Single substitutions in a minibinder against Kordiimonas dTDP-4-dehydrorhamnose 3,5-epimerase

Target, dTDP-4-dehydrorhamnose 3,5-epimerase from Kordiimonas: MLKKLPAGCKLVPLKPIDDSRGTLTEVYRQQWVEETARVQWNLVRSNAGTLRGVHLHAKRTDFLIVVEGEMWLGLYDMRRSSVTFGQSHLLCITPEMNVAAYIPTGVAHGFYFTKPSMTLYGLSDYWTLDDDFGCDPDDPALNIEWPGDARILSERDTTAGSLAEMQAFYDKWQETQ

Starting binder, 65 residues: MTEEEKKRAEEITADAIEQLKLWGLDPSPVAKKRLGTLVVMKEMGMSAAADAEVEAAVDEYLNRQ

Folding the sequences together gives this model.
């Protein structure tokens, strides 16, 4: 069955411009997604079989571009007030699609790479450990079937707790807002 | 690939393209071919070794559209 993206997530079409020298593609303009600027940009290389996530940010948004390779983006909406609460998604993004992804606060996300890949992440606030929560990417409650068995994980992602624990943390954070 | 496998690959590709339309995307034929190939391989449990064979089937289908 066809699914809408989690509320507030966006897939932004990019417009490559070709000439005899090659291709220029604008990958970000601030007004495309929200008023808050990206204040930190990370360039990330990932080996085939790498899984980064699943992570949740309460205070910042992410803007993602796949420069090389193949990225399977997993999403899970943690926001109880959202019309898409508790829904999971898995979508593949490749450079040929010419699309960027915007992830609002409260949408958990993970990235699985089926081949060596390079991505750019633009963050609306500086990366900090206290706003980088995670859960087991293979937690059955996520209902995300990643496209392979390889699992190259950070030590932190390897030891992450359950989705239910991450949900409880996010619920508590929301109570203090 | 068997005829049944090709038919399933075509259905998966068509569904993936309809999903792109729901998301407001209309990617190029090259991008549709690559995405269709990747989604077919995932949904049918095929290894990376099948990439070229799956791509040929997806490409053949897309060219008929």
């Amino acid at each position: 069955m066809l699914k809408k993206l989690p509320a507030g997530c966006k897939l932004v079409p990019l417009k490559p411009i070709d000439d005899s020298r090659g291709t220029l593609t604008e990958v970000y303009r601030q007004q495309w997604v929200e008023e808050t600027a990206r204040v930190q940009w990370n360039l990330v290389r990932s080996n085939a079989g790498t899984l980064r996530g699943v992570h949740l940010h309460a205070k910042r948004t992410d803007f993602l571009i796949v420069v090389e390779g193949e990225m399977w983006l997993g999403l899970y909406d943690m926001r109880r007030s959202s019309v898409t609460f508790g829904q999971s998604h898995l979508l593949c993004i490749t450079p040929e699609m010419n699309v960027a992804a915007y992830i609002p606060t409260g949408v958990a996300h993970g990235f699985y790479f089926t081949k060596p890949s390079m991505t750019l992440y633009g963050l609306s606030d500086y990366w900090t450990l206290d706003d980088d929560f995670g859960c087991d990417p293979d937690d059955p409650a996520l209902n995300i079937e990643w496209p392979g068995d390889a699992r190259i994980l950070s030590e932190r992602d390897t030891t992450a707790g359950s989705l239910a624990e991450m949900q409880a943390f996010y619920d508590k954070w929301q109570e203090t807002q | 690939m068997t005829e049944e496998e090709k038919k399933r690959a075509e259905e998966i590709t068509a569904d993936a393209i309809e999903q792109l339309k729901l998301w407001g995307l209309d990617p190029s034929p090259v991008a549709k071919k690559r995405l269709g190939t990747l989604v077919v391989m995932k949904e049918m449990g095929m290894s990376a070794a099948a990439d070229a064979e799956v791509e040929a089937a997806v490409d053949e289908y897309l060219n008929r559209q």

The site combines the target's N-terminal loop (L2 to L5), hydrophobic strand residues including L11, W72, L90, L91, C92 and V99, and a helical turn bearing E96 and M97. Binder helix 1 lies against the N-terminal loop, while helix 2 runs from E96 and M97 past E70 toward W72. Every structure and binding outcome described here is computed, not measured. The mutants form a ranked series, each made from and compared with the best design so far.

The first mutant, P27L, alters the loop between binder helices 1 and 2, where the proline grazes target M97. Predicted binding after P27L is much weaker. The mutant cannot be placed on the target with confidence, so no contacts explain the loss. Proline restricts the backbone, and in this sequence the loop may depend on that restraint.

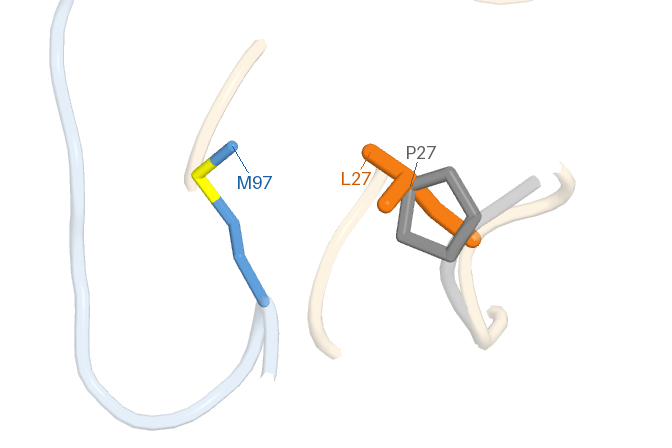
P27L overlaid on the earlier design's pose near target M97, with the old side chain in gray, the new one in orange and target residues in blue. These views use one predicted model apiece and draw its polar contacts as dashes; some don't hold up in repeat predictions, and the text doesn't count them.

V39L enlarges a helix 2 residue that has only marginal contact with target W72. This variant is predicted to bind less avidly than the starting design. No reliable pose emerges. Leucine is longer and branches differently from valine, and may fit this space less well.

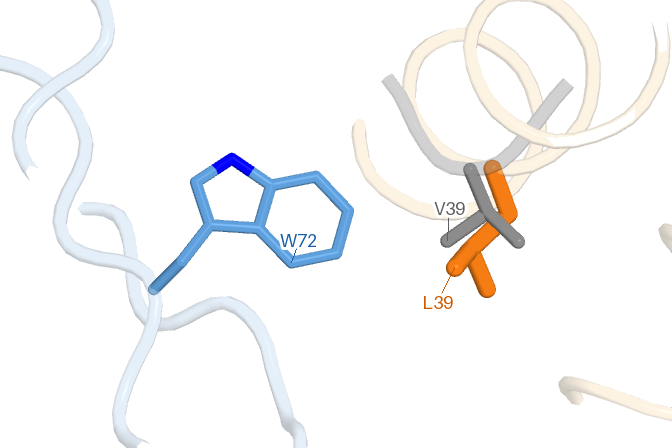
V39L with target W72.

E18F puts an aromatic ring in helix 1, in place of a glutamate that rests against target L2. For binding, the substitution is predicted to be very harmful. The binder's placement becomes uncertain and the cause is unresolved, but a neighboring target leucine is evidently no guarantee that a large hydrophobic residue will suit.

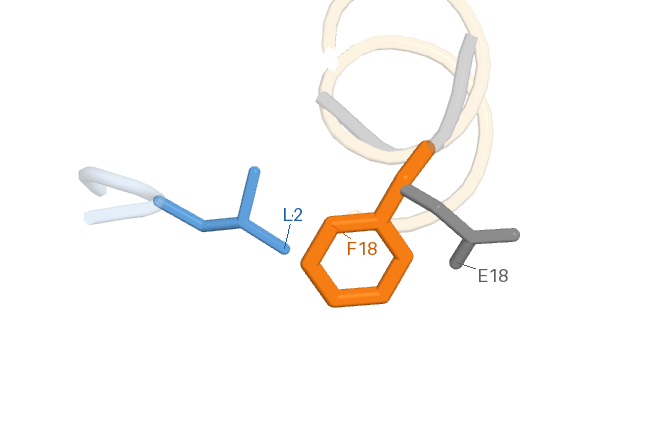
E18F overlaid on the earlier design's pose, with target L2.

R34H replaces the helix 2 arginine that forms a salt bridge with target E70. Versus the starting design, it is expected to bind far worse. There is no dependable model of the complex. Histidine is shorter and mostly neutral, so it probably cannot reproduce the charge pairing.

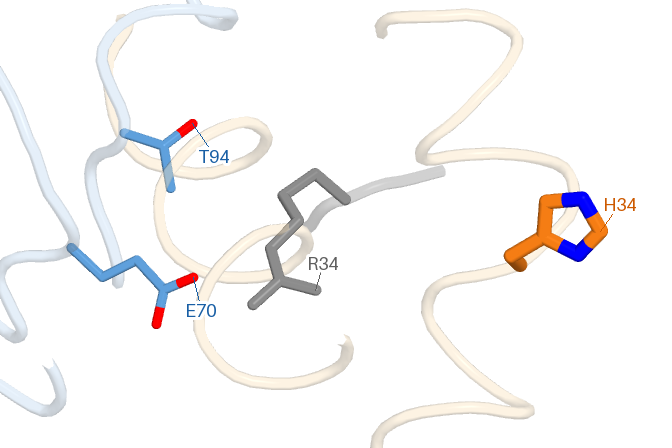
R34H overlaid on the earlier design's pose, with target E70 and T94.

A31Y changes a helix 2 alanine that sits against target E96 and M97. In predicted binding, the variant falls far short of the starting design. It has no well-defined pose, plausibly because a tyrosine ring cannot fit where the helix approaches the target so closely.

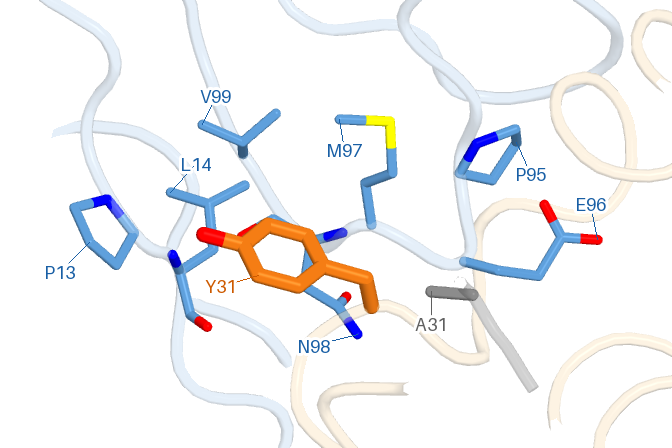
A31Y overlaid on the earlier design's pose, with target residues including P13, E96, M97 and V99.

D51E lengthens an acidic side chain in helix 3 that makes no consistent contact with the target. By the model's reckoning, this variant is a stronger binder, and it becomes the best design so far. Binder E51 lies near target E70, a like-charge pairing that does not explain the gain. Glutamate favors helices more than aspartate does, so the benefit may come from a steadier binder fold.

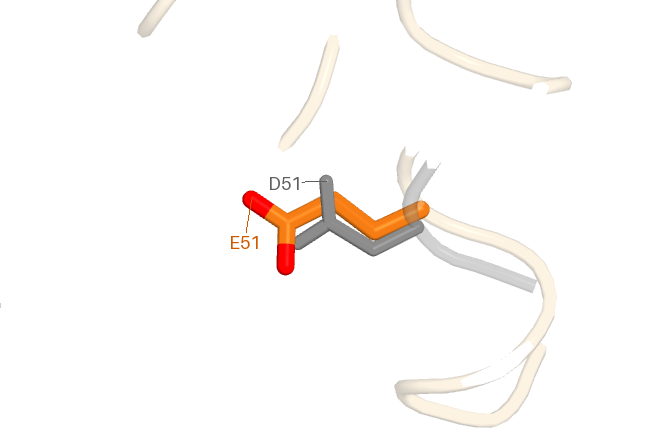
D51E, with no target residue close enough to be drawn.

With D51E carried forward, L22E introduces a charge at a helix 1 position that leans on target L2 and K3. Computed binding after L22E is weaker. The glutamate keeps the contact with L2 but not K3, and binder L38 loses its contact with target C92. Nonpolar packing here seems to be worth more than an acid offered to the nearby target lysines.

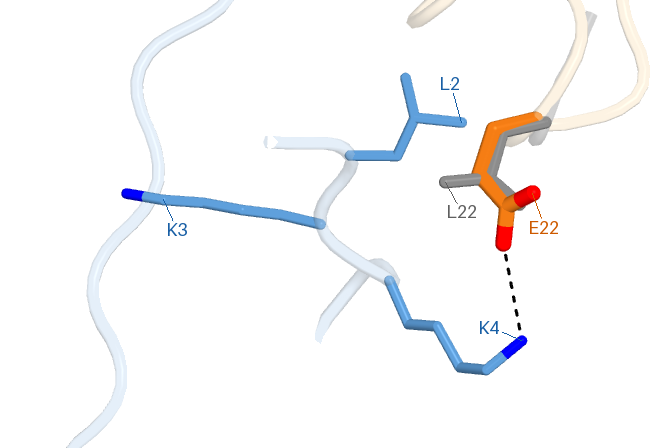
L22E with target L2, K3 and K4.

P27L is next made in the D51E design, where the proline has no persistent target contact. The variant is expected to bind less avidly than the best design so far. The leucine meets target M97, and binder Q19, W23 and R34 gain packing against target K3, H89 and E96, respectively. However, binder L22 parts from target K3, and binder V30 from target E96. The interface appears to shift, and its new contacts bring no net benefit.

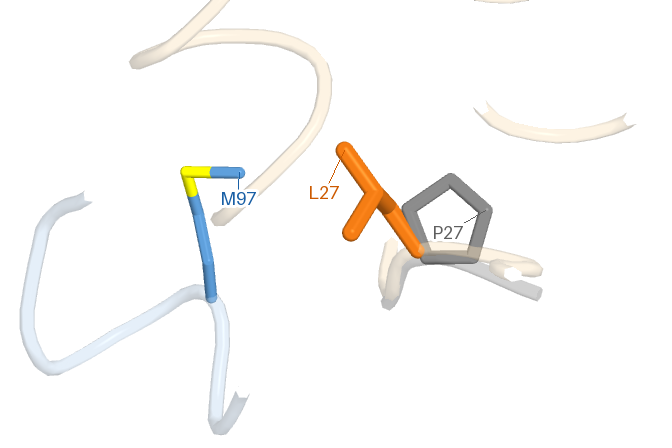
P27L in the D51E design, with target M97.

L20Y replaces a helix 1 leucine that contacts target M97 in the D51E design. The substitution is predicted to benefit binding, and L20Y/D51E becomes the best design so far. The tyrosine forms a hydrogen bond to the backbone of target C92. Binder R34 and L35 gain packing against target E96 and M97, respectively, although binder L22 loses target K3. Tyrosine probably helps by keeping hydrophobic bulk while extending a hydroxyl to the target strand.

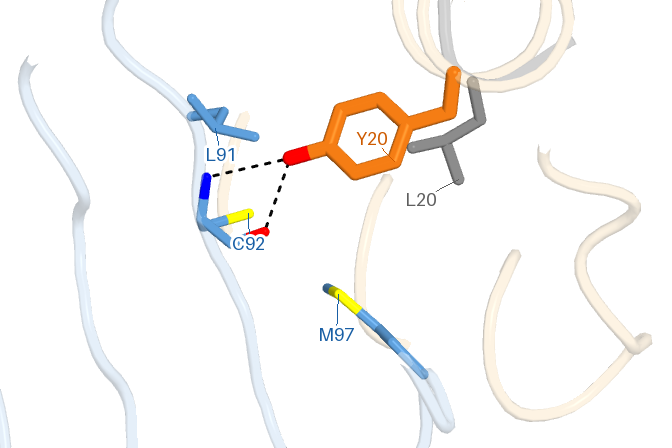
L20Y with target L91, C92 and M97.

L35M exchanges the helix 2 leucine that now lies against target M97. Versus the best design so far, it is modelled as binding worse. Methionine retains that contact and binder L22 regains target K3, so the contacts do not account for the decline. A flexible, unbranched side chain may cost more to hold in place than leucine.

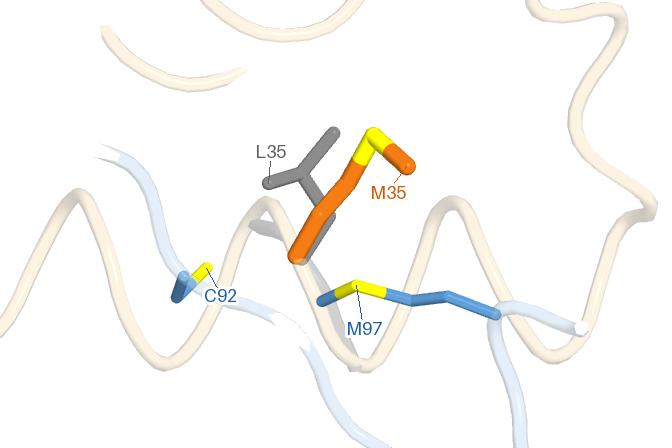
L35M with target C92 and M97.

P27L is now made in L20Y/D51E, where the proline again lacks a regular target contact. In predicted binding, the variant outperforms its parent, making L20Y/P27L/D51E the best design so far. The leucine only brushes target M97, too little to explain the gain. Since the same substitution is unfavorable in both designs lacking Y20, the tyrosine may change how the loop and its neighbors settle around M97.

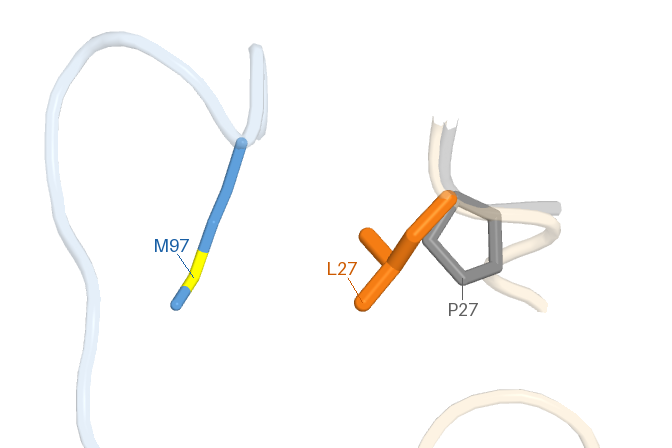
P27L in the L20Y/D51E design, with target M97.

L27N swaps that leucine, in glancing contact with target M97, for a polar residue. By the model's reckoning, this variant is a far weaker binder than the best design so far. No trustworthy pose is obtained. Both proline and leucine offer nonpolar surface, which the loop may need for its own packing even where it hardly reaches the target.

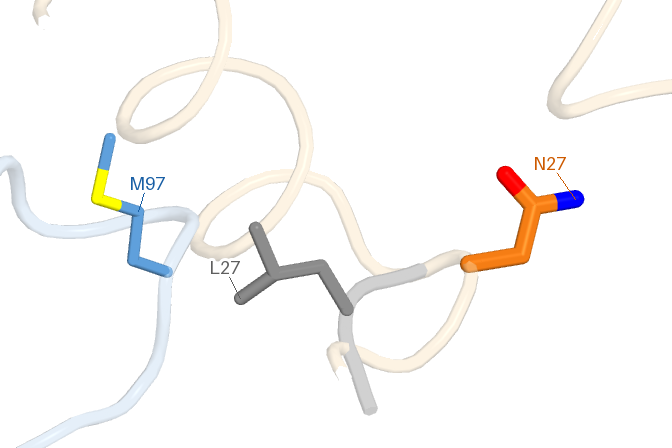
L27N overlaid on the earlier design's pose, with target M97.

G24N adds a side chain just after helix 1, where the glycine lightly touches target P13. Predicted binding after G24N is weaker. The asparagine is similarly peripheral to P13, but neighboring binder W23 loses its packing against target K4. Glycine may allow a turn geometry that positions the tryptophan well.

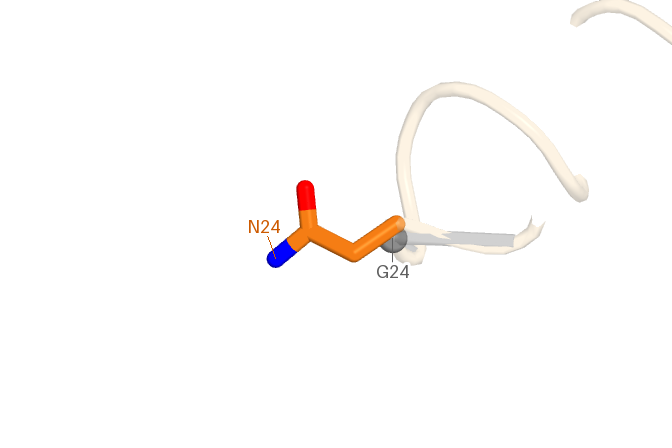
G24N, with no target residue near enough to be shown.

W23Q replaces the helix 1 tryptophan, which hydrogen bonds to the backbone of target K3 and nestles among K4, L5, L11 and L91. The variant is predicted to bind much less avidly than the best design so far. Glutamine still reaches L5 and L11 but loses the hydrogen bond and the contacts with K4 and L91. A new contact between binder Y20 and target M97 does not compensate. The broad indole ring apparently supplies packing and a well-placed donor that an amide cannot match.

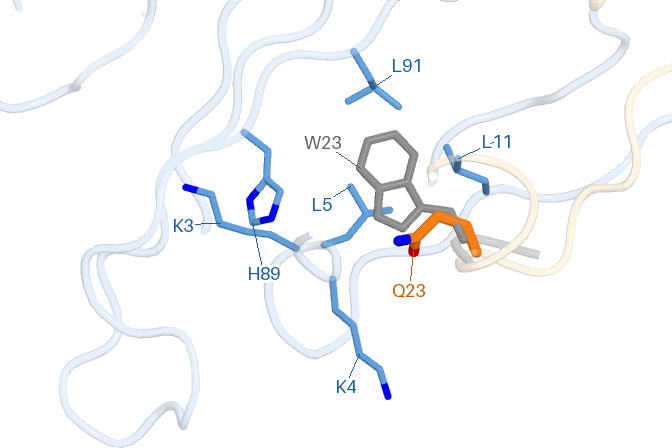
W23Q with target K3, K4, L5, L11, H89 and L91.

V30L enlarges a helix 2 residue that abuts target E96. For binding, the substitution is predicted to make little difference, and valine is kept. Leucine makes the same contact, which suggests that the position has room for either aliphatic side chain.

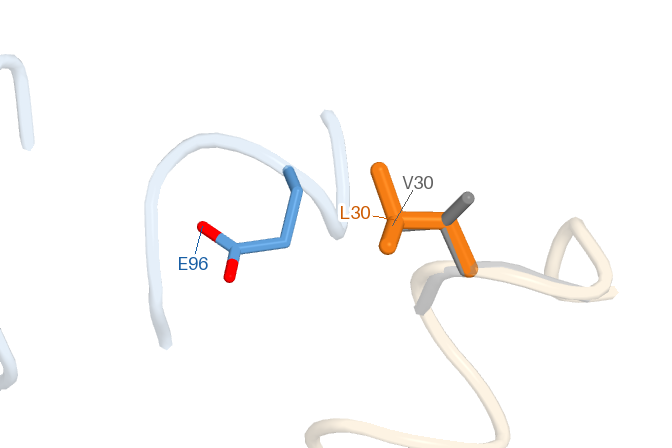
V30L with target E96.

A31D places an acid at the helix 2 alanine, which in this design contacts target M97. Versus the best design so far, it is expected to bind far worse. The aspartate lies against target E96 and M97, while E96 loses its packing with binder V30 and R34 and its salt bridge with R34. Repulsion between the carboxylates probably contributes. Taken with A31Y, the result also suggests that there is little room here beyond a methyl group.

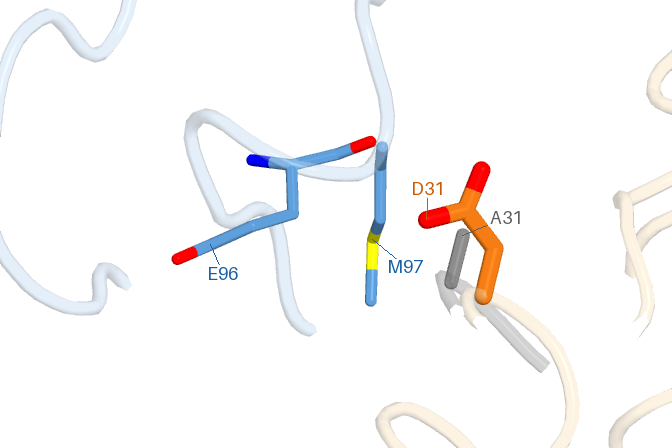
A31D with target E96 and M97.

W23V puts a small hydrophobic residue in place of the tryptophan that bonds to the target K3 backbone and contacts K4, L5, L11 and L91. In computed binding, the variant greatly underperforms the best design so far. Valine touches only target L2, while binder L22 loses target L2 and binder L25 loses target P13. As with glutamine, the likely deficit is the size and hydrogen-bonding geometry of the indole, which hydrophobicity alone does not replace.

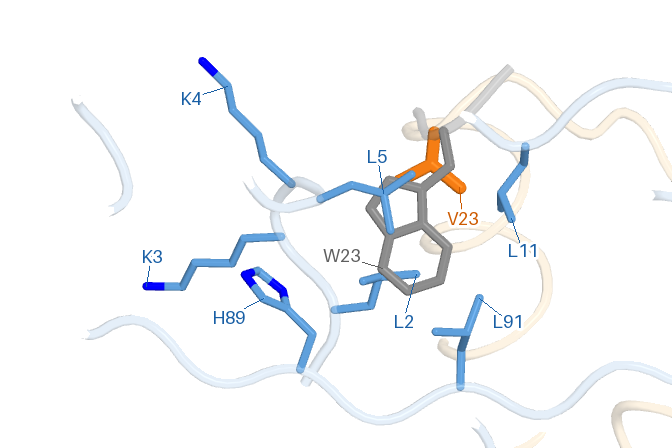
W23V with target residues including L2, K3, L5, L11 and L91.

The best design overall is L20Y/P27L/D51E, which has a confidently modelled interface and is predicted to bind far better than the starting design.

Its sequence: MTEEEKKRAEEITADAIEQYKLWGLDLSPVAKKRLGTLVVMKEMGMSAAAEAEVEAAVDEYLNRQ

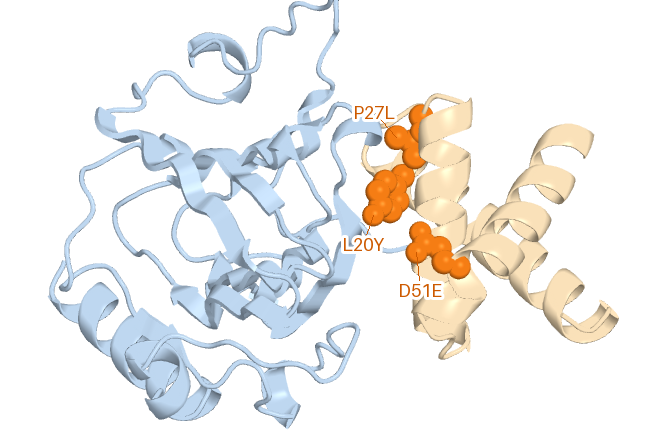
The final complex, with the target in pale blue, the binder in pale orange and the side chains that differ from the start as orange spheres.

The predictions favor a binder that covers this target's hydrophobic surface while hydrogen bonding to its backbone. In helix 1, that means tryptophan at position 23, bonded to target K3 and packed against L5, L11 and L91, and tyrosine at 20, reaching the backbone of target C92. Beside target L2, leucine is preferred to glutamate at binder position 22, but glutamate to phenylalanine at 18. In the following loop, glycine is favored at 24. Leucine is favored at 27 only in the design carrying Y20, so a substitution that ranks poorly in one background can merit testing in another.

In helix 2, the predictions favor a small alanine at 31 against target M97, arginine at 34 to pair with target E70 and E96, leucine at 35 and valine at 39, while position 30 accepts valine or leucine. In helix 3, glutamate is preferred to aspartate at 51, possibly for the sake of the fold. Binder Q19, L25, L38 and K42 also form part of the modelled interface, although no mutant tests them. The changes most clearly to be avoided are loss of the indole at 23, bulk or negative charge at 31, histidine at 34, phenylalanine at 18 and asparagine at 27.